The target was a HEPN domain-containing protein from Thermoproteaceae.

Target sequence: MHIKWLERHTRHFQQALAAFETGDEAAACYNAYVSIEALIKGALGFDPYGEVHNVKRLPALVREAFRGQPPRDVEKCAYCLERQAFSGDGATCIKCAELISEAIYQLLGRG

Starting nanobody, numbered sequentially rather than by an antibody scheme: DVQLVESGGGLVQPGGSLRLSCAASESISYYDIMAWYRQGPGEQRELVAVIVPNGFKSYADSVKGRFTISRDNAKNMVYLLMSNLRPEDTAVYYCNRLNQEPWGQGTQVTVSS

Structure prediction before any mutation:
């Protein structure tokens, strides 16, 4: 994975936590979504500087990272983040992002 | 809350090796992605290496194959093993959690014949 994707992932996760602490639920959920999108694009080997137009939604990206067989809780959290990206419950969005992040970290550590 | 102290820098000849150490004042969280950065004379600080909690590692192209990041969670330590050092590796090296502030004082590495 290119190092820039990990930088983007952690920056947006920090922004989600900061938004949640100030009560901005929409920003918390938006940043949680973008954080996980960055992590998964990195896991899939995307060029962080390329002009690739990605139209896939987060659940499809998660399925691709797990070769079509994501853990059920990871897949559920991907749908949760997608649905709540702009108007969701910040605590739920952060919990889902943490769960997906841990699963992706474990996937990366195997290789 | 976590204090990070860099050490192990020094003067070394081209082709030489150094191991940098980063001591954390308390346990590094399982979720912490740890990183080494460097800043050369008149340059912007650049990201050099990252390590995720379960040992996955990524490197900047300029150091790939020469530098190795590692972590010892039991000792709250992060390391950067630098080999085949070049004059352009001369910089102050900083350890931190990825994208976190503030920065410590760093440790100076000087590669000169």
């Amino acid at each position: 994975m290119h190092i820039k994707w990990l930088e983007r992932h952690t920056r947006h996760f920090q922004q989600a936590l900061a938004a949640f602490e100030t009560g901005d639920e929409a920003a918390a959920c938006y940043n949680a979504y973008v954080s996980i999108e960055a992590l998964i694009k990195g896991a899939l080997g995307f060029d962080p500087y390329g002009e690739v137009h990605n139209v896939k939604r987060l659940p499809a990206l998660v399925r691709e990272a797990f070769r079509g067989q994501p853990p059920r809780d990871v897949e559920k959290c991907a749908y949760c983040l997608e649905r709540q990206a702009f108007s969701g419950d910040g605590a739920t969005c952060i919990k889902c992002a943490e769960l997906i992040s841990e699963a992706i970290y474990q996937l990366l550590g195997r290789g | 809350d976590v204090q990070l102290v860099e050490s192990g820098g020094g003067l070394v000849q081209p082709g030489g090796s150094l191991r940098l150490s980063c001591a954390a004042s308390e346990s590094i969280s399982y979720y912490d992605i740890m990183a080494w950065y460097r800043q050369g004379p008149g340059e912007q600080r650049e990201l050099v290496a990252v390590i995720v909690p379960n040992g996955f590692k990524s490197y900047a192209d300029s150091v790939k194959g020469r530098f190795t990041i590692s972590r010892d969670n039991a000792k709250n330590m992060v390391y950067l093993l630098m080999s085949n050092l070049r004059p352009e590796d001369t910089a102050v090296y900083y350890c931190n959690r990825l994208n976190q502030e503030p920065w410590g004082q760093g440790t100076q590495v000087t590669v000169s014949s």

Every structure and every effect on binding described here came from computation, not experiment.

The first design, p.Asn54Ser + p.Phe56Tyr in CDR2, was predicted to bind better than the starting nanobody. Ser54 kept asparagine's hydrogen bond to the backbone of target Tyr105 and also touched Gln106. Tyr56 still lay against target Met1 and Leu108, and added a hydrogen bond to the Met1 backbone, which phenylalanine's side chain cannot make. Either replacement could have contributed, and the pair became the template for further changes.

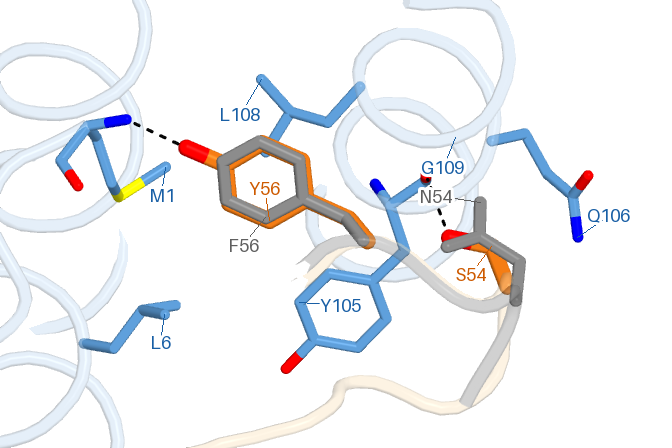
p.Asn54Ser + p.Phe56Tyr near target Met1, Tyr105, Gln106 and Leu108, with old side chains gray, new ones orange and target residues blue. Only one of the repeated predictions is pictured each time, with dashes for its possible hydrogen bonds; the discussion ignores those that don't recur across predictions.

With p.Tyr31Met + p.Ile33Leu + p.Gln100Gly, the nanobody was predicted to bind far better. In CDR1, Tyr31 had only grazed target Glu102, whereas Met31 rested on Tyr105. Leu33 retained isoleucine's contact with target Tyr105 and also reached Leu6. Position 100 in CDR3 remained marginal, beside target Gln14. Closer nonpolar packing plausibly explained the gain, and all three replacements entered the template.

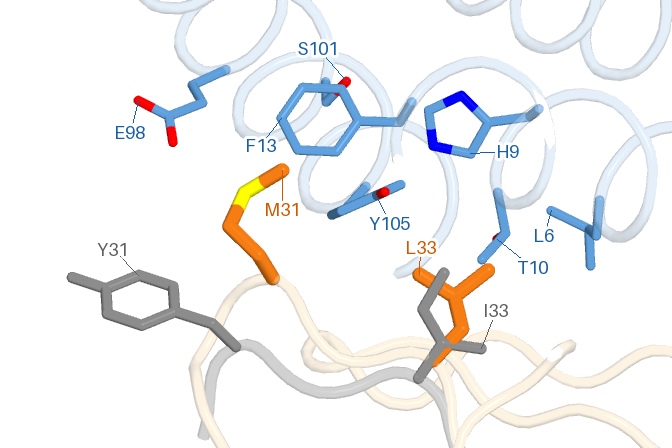
p.Tyr31Met and p.Ile33Leu near target Leu6 and Tyr105.

Next, p.Tyr30Ala + p.Tyr56Ile + p.Gly100Leu was expected to hurt binding badly, and the complex could not be modelled reliably. The binder's Tyr30 and Gly100 had been peripheral. Losing the Tyr56 ring and its hydrogen bond to target Met1 was therefore a reasonable suspect, though unproven. The template stood.

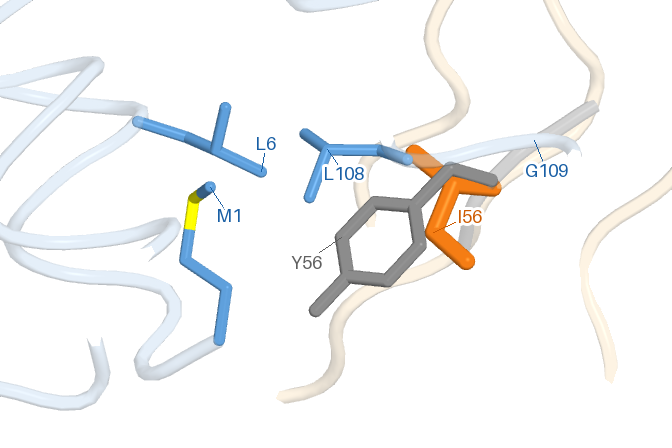
p.Tyr56Ile near target Met1 and Leu108.

The design p.Leu33Met + p.Pro53Ala + p.Tyr59Asn was predicted to bind far worse and was dropped. Met33 preserved the contacts with target Leu6 and Tyr105, and binder position 59 still only brushed target Ile3. Ala53, however, lost proline's hold on target Tyr105, while the binder's Val52, Ser54 and Ser58 also lost interactions. Proline's rigid ring may have helped to shape CDR2.

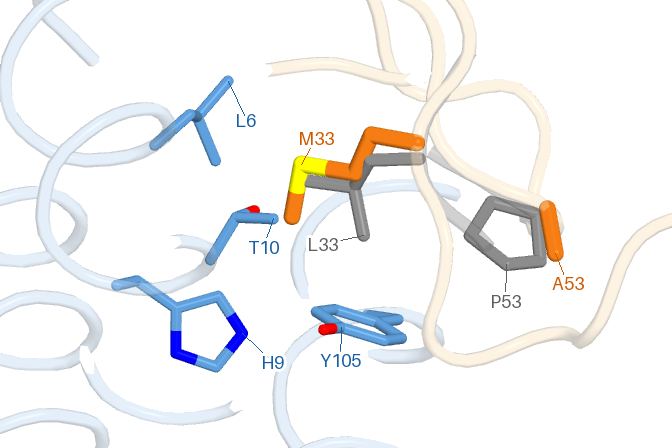
p.Leu33Met and p.Pro53Ala near target Leu6 and Tyr105.

A large loss of binding was also predicted for p.Tyr30Ile + p.Leu33Asp, which gave no dependable model and was discarded. Tyr30 had made little contact, but Leu33 had sat against target Leu6 and Tyr105. Burying a carboxylate on that hydrophobic surface would probably be costly.

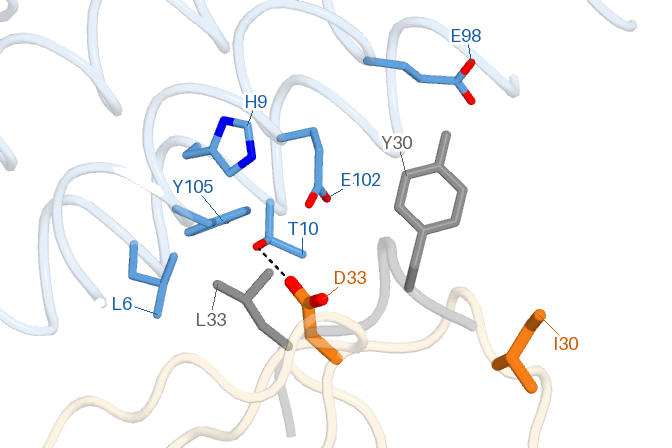
p.Tyr30Ile + p.Leu33Asp near target Leu6, Glu102 and Tyr105.

The pair p.Tyr30Arg + p.Ser54Arg was expected to help. Arg54 gave up serine's hydrogen bond to the backbone of target Tyr105, but formed a salt bridge with Glu102 while staying against Tyr105 and Gln106. Arg30 found no lasting partner, where tyrosine had skimmed target Glu102. The salt bridge seemed the likelier cause, although the replacements were not tested separately. Both joined the template.

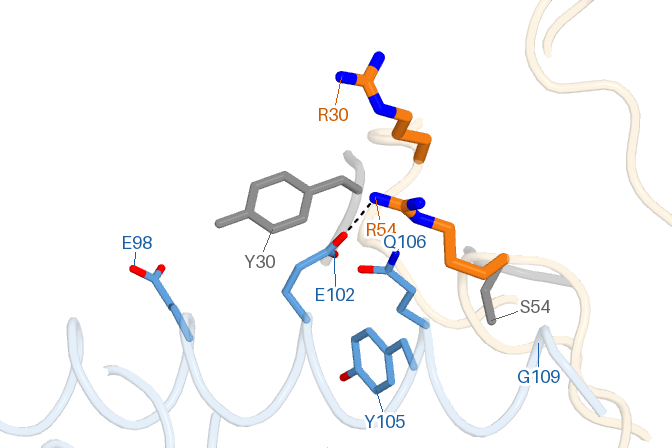
p.Tyr30Arg + p.Ser54Arg near target Glu102, Tyr105 and Gln106.

Against this template, p.Leu33Phe + p.Val52Gln + p.Asn99Tyr was predicted to bind far worse, and its placement was uncertain. Leu33 and Val52 had both covered target Leu6 and Tyr105. In CDR3, Asn99 had touched target Arg11 and hydrogen-bonded to the Glu7 backbone and, through its own backbone, to Gln14. Added bulk or polarity could have disturbed either patch. None of these replacements was kept.

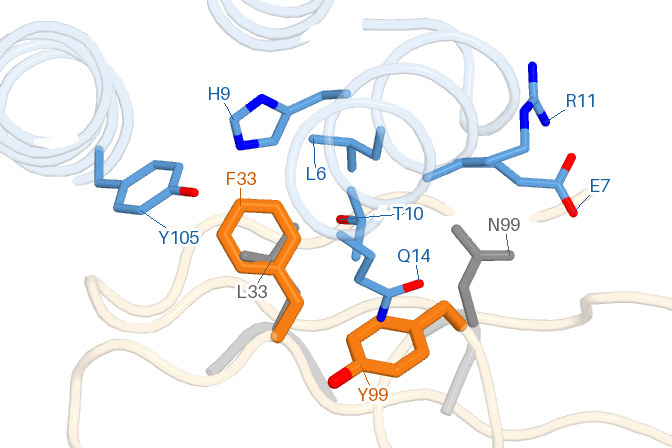
p.Leu33Phe and p.Asn99Tyr, laid onto the template's pose, near target Leu6, Glu7, Arg11 and Tyr105.

Leaving Val52 alone, p.Leu33Phe + p.Asn99Phe was still expected to hurt severely and was set aside without a trustworthy model. Phenylalanine could not reproduce the Asn99 side chain's hydrogen bond to target Glu7, but crowding at binder position 33 was also possible.

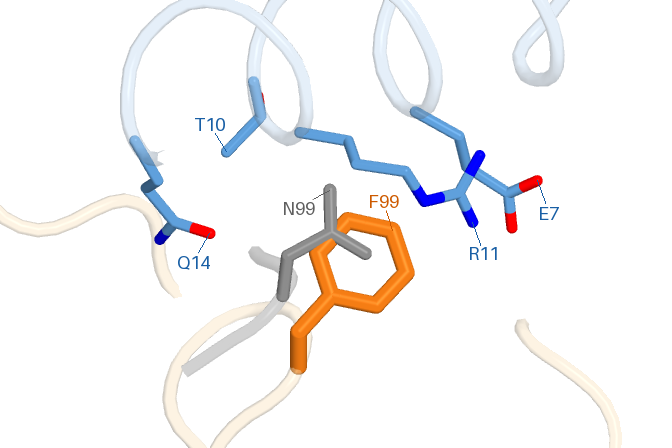
p.Asn99Phe near target Glu7, Arg11 and Gln14.

For p.Met31Lys + p.Val52Asn, the prediction was much worse binding, with no settled arrangement of the chains. In the template, which was retained, Met31 touched target Glu102 and Tyr105, and Val52 touched Leu6 and Tyr105. Lysine might have paired with the glutamate, but making both binder positions polar probably weakened the hydrophobic packing.

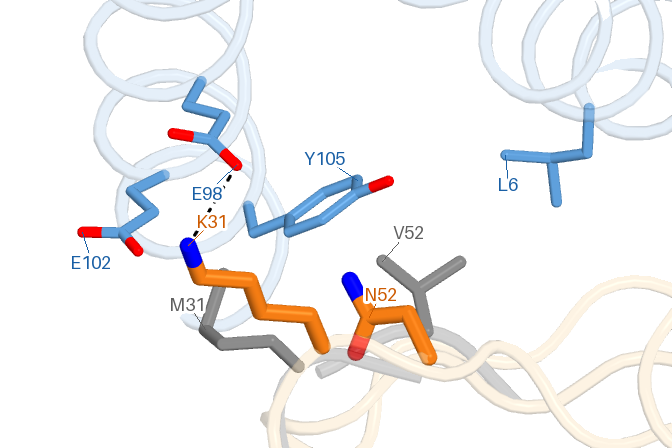
p.Met31Lys + p.Val52Asn near target Leu6, Glu102 and Tyr105.

The replacements p.Val52Glu + p.Tyr59Thr were predicted to hurt greatly and were not adopted. Glu52 touched target Tyr105 but lost valine's contact with Leu6, while binder position 59 stayed peripheral. The binder's Tyr56 gained contact with target Tyr105, but Met31 and Leu33 both lost it. A charge at position 52 appeared to unsettle the surrounding nonpolar cluster.

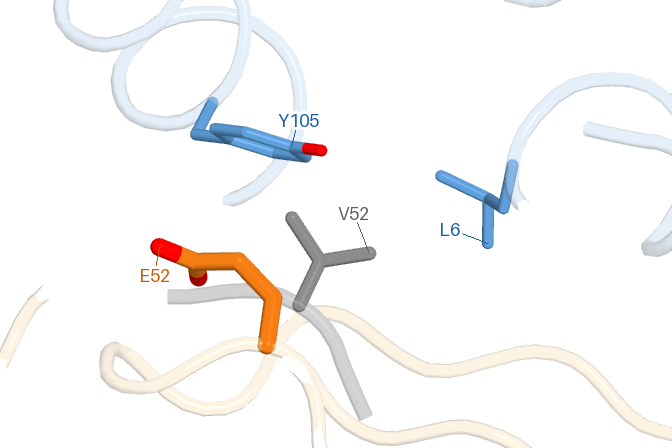
p.Val52Glu near target Leu6 and Tyr105.

The design p.Leu33Val + p.Tyr56Gln was predicted to bind far worse, leaving the template unchanged. The shorter Val33 met target Thr10 and Tyr105 but no longer reached Leu6. Gln56 kept target Leu108 but lost both the packing and the hydrogen bond with Met1, and the binder's Ser58 lost its bond to the target's Ile3 backbone. The grip on the target's N-terminus seemed to have loosened.

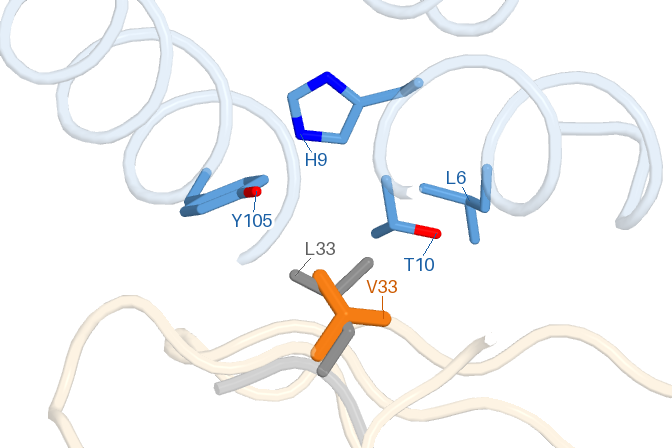
p.Leu33Val near target Leu6, Thr10 and Tyr105.

Combining p.Leu33Val + p.Leu98Pro + p.Gly100Ser was expected to hurt substantially, and it was not carried forward. Val33 made only glancing contacts, and Ser100 made no stable ones. Leu98 had spanned target Leu6, Glu7 and Thr10, with a backbone hydrogen bond to Gln14. Pro98 kept only the Thr10 contact, and the neighbouring Asn99 lost its bond to target Glu7. Proline, which lacks a backbone NH and restricts the chain, may have distorted CDR3.

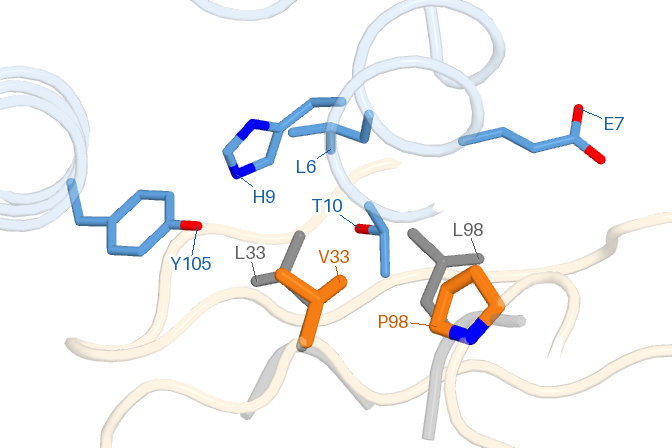
p.Leu33Val and p.Leu98Pro near target Leu6, Glu7, Thr10 and Tyr105.

Restoring two starting residues with p.Arg30Tyr + p.Tyr56Phe gave a design predicted to bind worse, so the template stayed. Tyr30 regained only a faint touch on target Glu102. Phe56 still lay against target Met1 and Leu108 but lacked the hydrogen bond to Met1. This fitted a useful role for the Tyr56 hydroxyl, although losing the charge of Arg30 could also have mattered.

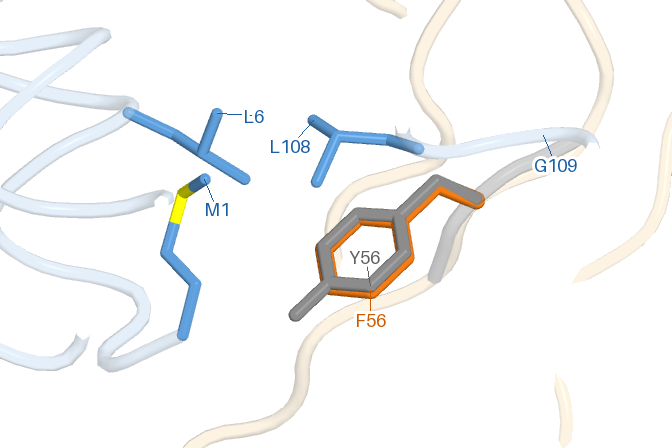
p.Tyr56Phe near target Met1 and Leu108.

Far worse binding was predicted for p.Leu33Tyr + p.Tyr56Phe, which was dropped. Tyr33 hydrogen-bonded to target His9 and Tyr105 but gave up Leu6. Phe56 picked up target Leu6 while losing the bond to Met1. The binder's Met31 and Pro53 both came away from target Tyr105, suggesting that the larger ring at position 33 gained its hydrogen bonds at its neighbours' expense.

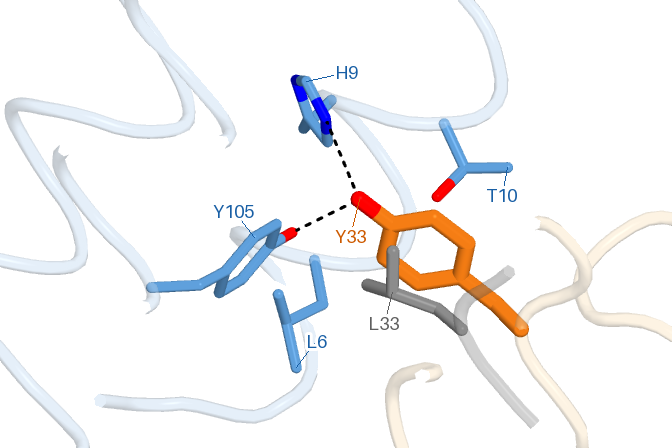
p.Leu33Tyr near target Leu6, His9 and Tyr105.

The CDR2 set p.Pro53Leu + p.Arg54Asn + p.Tyr56Thr was expected to hurt markedly and was not retained. The nanobody shifted on the target. Leu53 left target Tyr105, Asn54 exchanged the Glu102 salt bridge for a hydrogen bond to the Leu108 backbone, and Thr56 had no consistent partner. New contacts from the binder's Asp32, Leu47 and Leu98 apparently did not compensate.

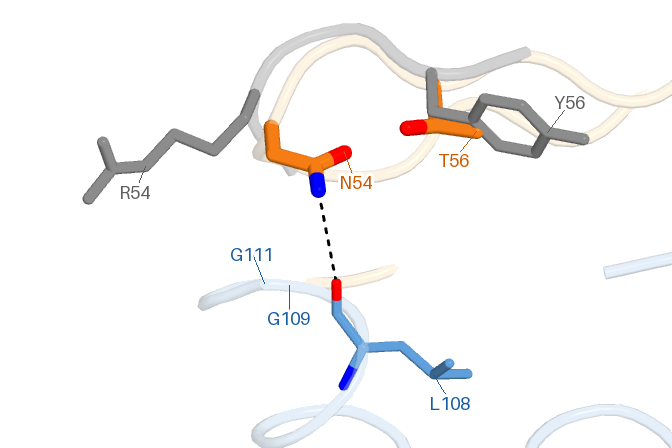
p.Arg54Asn and p.Tyr56Thr near target Leu108 and Gly109, with the old binder laid onto the new pose.

With p.Val50Tyr + p.Ser58Trp, the nanobody was predicted to bind far worse, no reliable complex emerged, and the template was kept. Val50 had fitted against target Ile3 and Leu6, and Ser58 had hydrogen-bonded to the backbone of target Met1 and Ile3. Two large rings probably obstructed this close approach, and tryptophan also removed the serine hydroxyl.

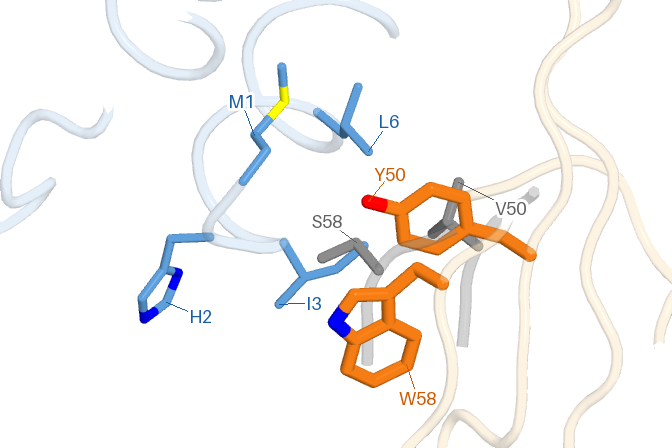
p.Val50Tyr + p.Ser58Trp near target Met1, Ile3 and Leu6.

The design p.Leu33Phe + p.Pro53Leu was expected to hurt heavily and was discarded. Phe33 added target His9 and Thr10 to leucine's contacts, but Leu53 lost proline's contact with Tyr105. The binder's Met31 also left target Glu102 and Tyr105, and Val52 left Leu6. Wider contact at one position again coincided with losses around it, though either replacement could have been responsible.

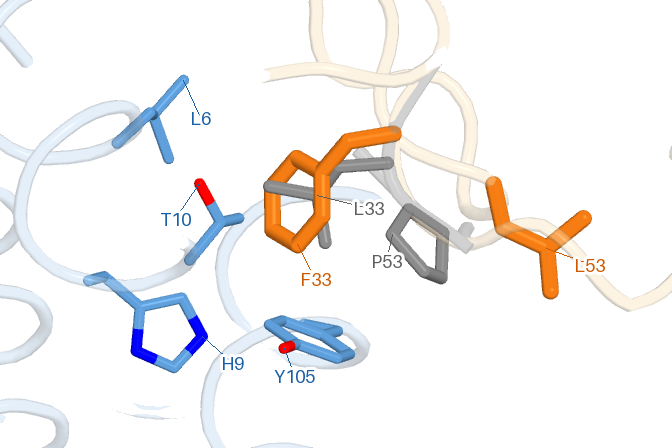
p.Leu33Phe + p.Pro53Leu near target Leu6, His9, Thr10 and Tyr105.

The best design overall carried p.Tyr30Arg + p.Tyr31Met + p.Ile33Leu + p.Asn54Arg + p.Phe56Tyr + p.Gln100Gly. It was predicted to bind far better than the starting nanobody, with a confidently modelled interface.

Final sequence: DVQLVESGGGLVQPGGSLRLSCAASESISRMDLMAWYRQGPGEQRELVAVIVPRGYKSYADSVKGRFTISRDNAKNMVYLLMSNLRPEDTAVYYCNRLNGEPWGQGTQVTVSS

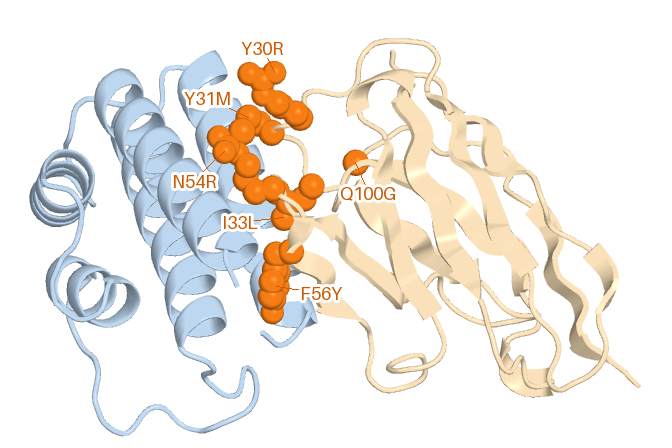
The final complex, with the target pale blue, the binder pale orange and side chains that differ from the start as orange spheres.

The predictions favored a snug nonpolar cover over target Ile3, Leu6 and Tyr105, supplied by the binder's Met31, Leu33, Val50, Val52, Pro53 and framework Leu47. Around it, they favored a long cationic side chain at binder position 54 for target Glu102, tyrosine at 56 for target Met1 and Leu108, and a small hydrogen-bonding serine at 58 for the target's N-terminal backbone. In CDR3, Leu98 and Asn99 supplied packing and hydrogen bonds along the target helix from Leu6 to Gln14, while binder positions 30, 59 and 100 made little direct contact.

Because replacements always came in groups, individual roles remained inferences. The predictions disfavored designs that put charged or polar residues into the hydrophobic cluster, placed rings at binder positions 33, 50, 58 or 99, shortened Leu33, replaced Pro53 or Tyr56, or introduced proline at 98.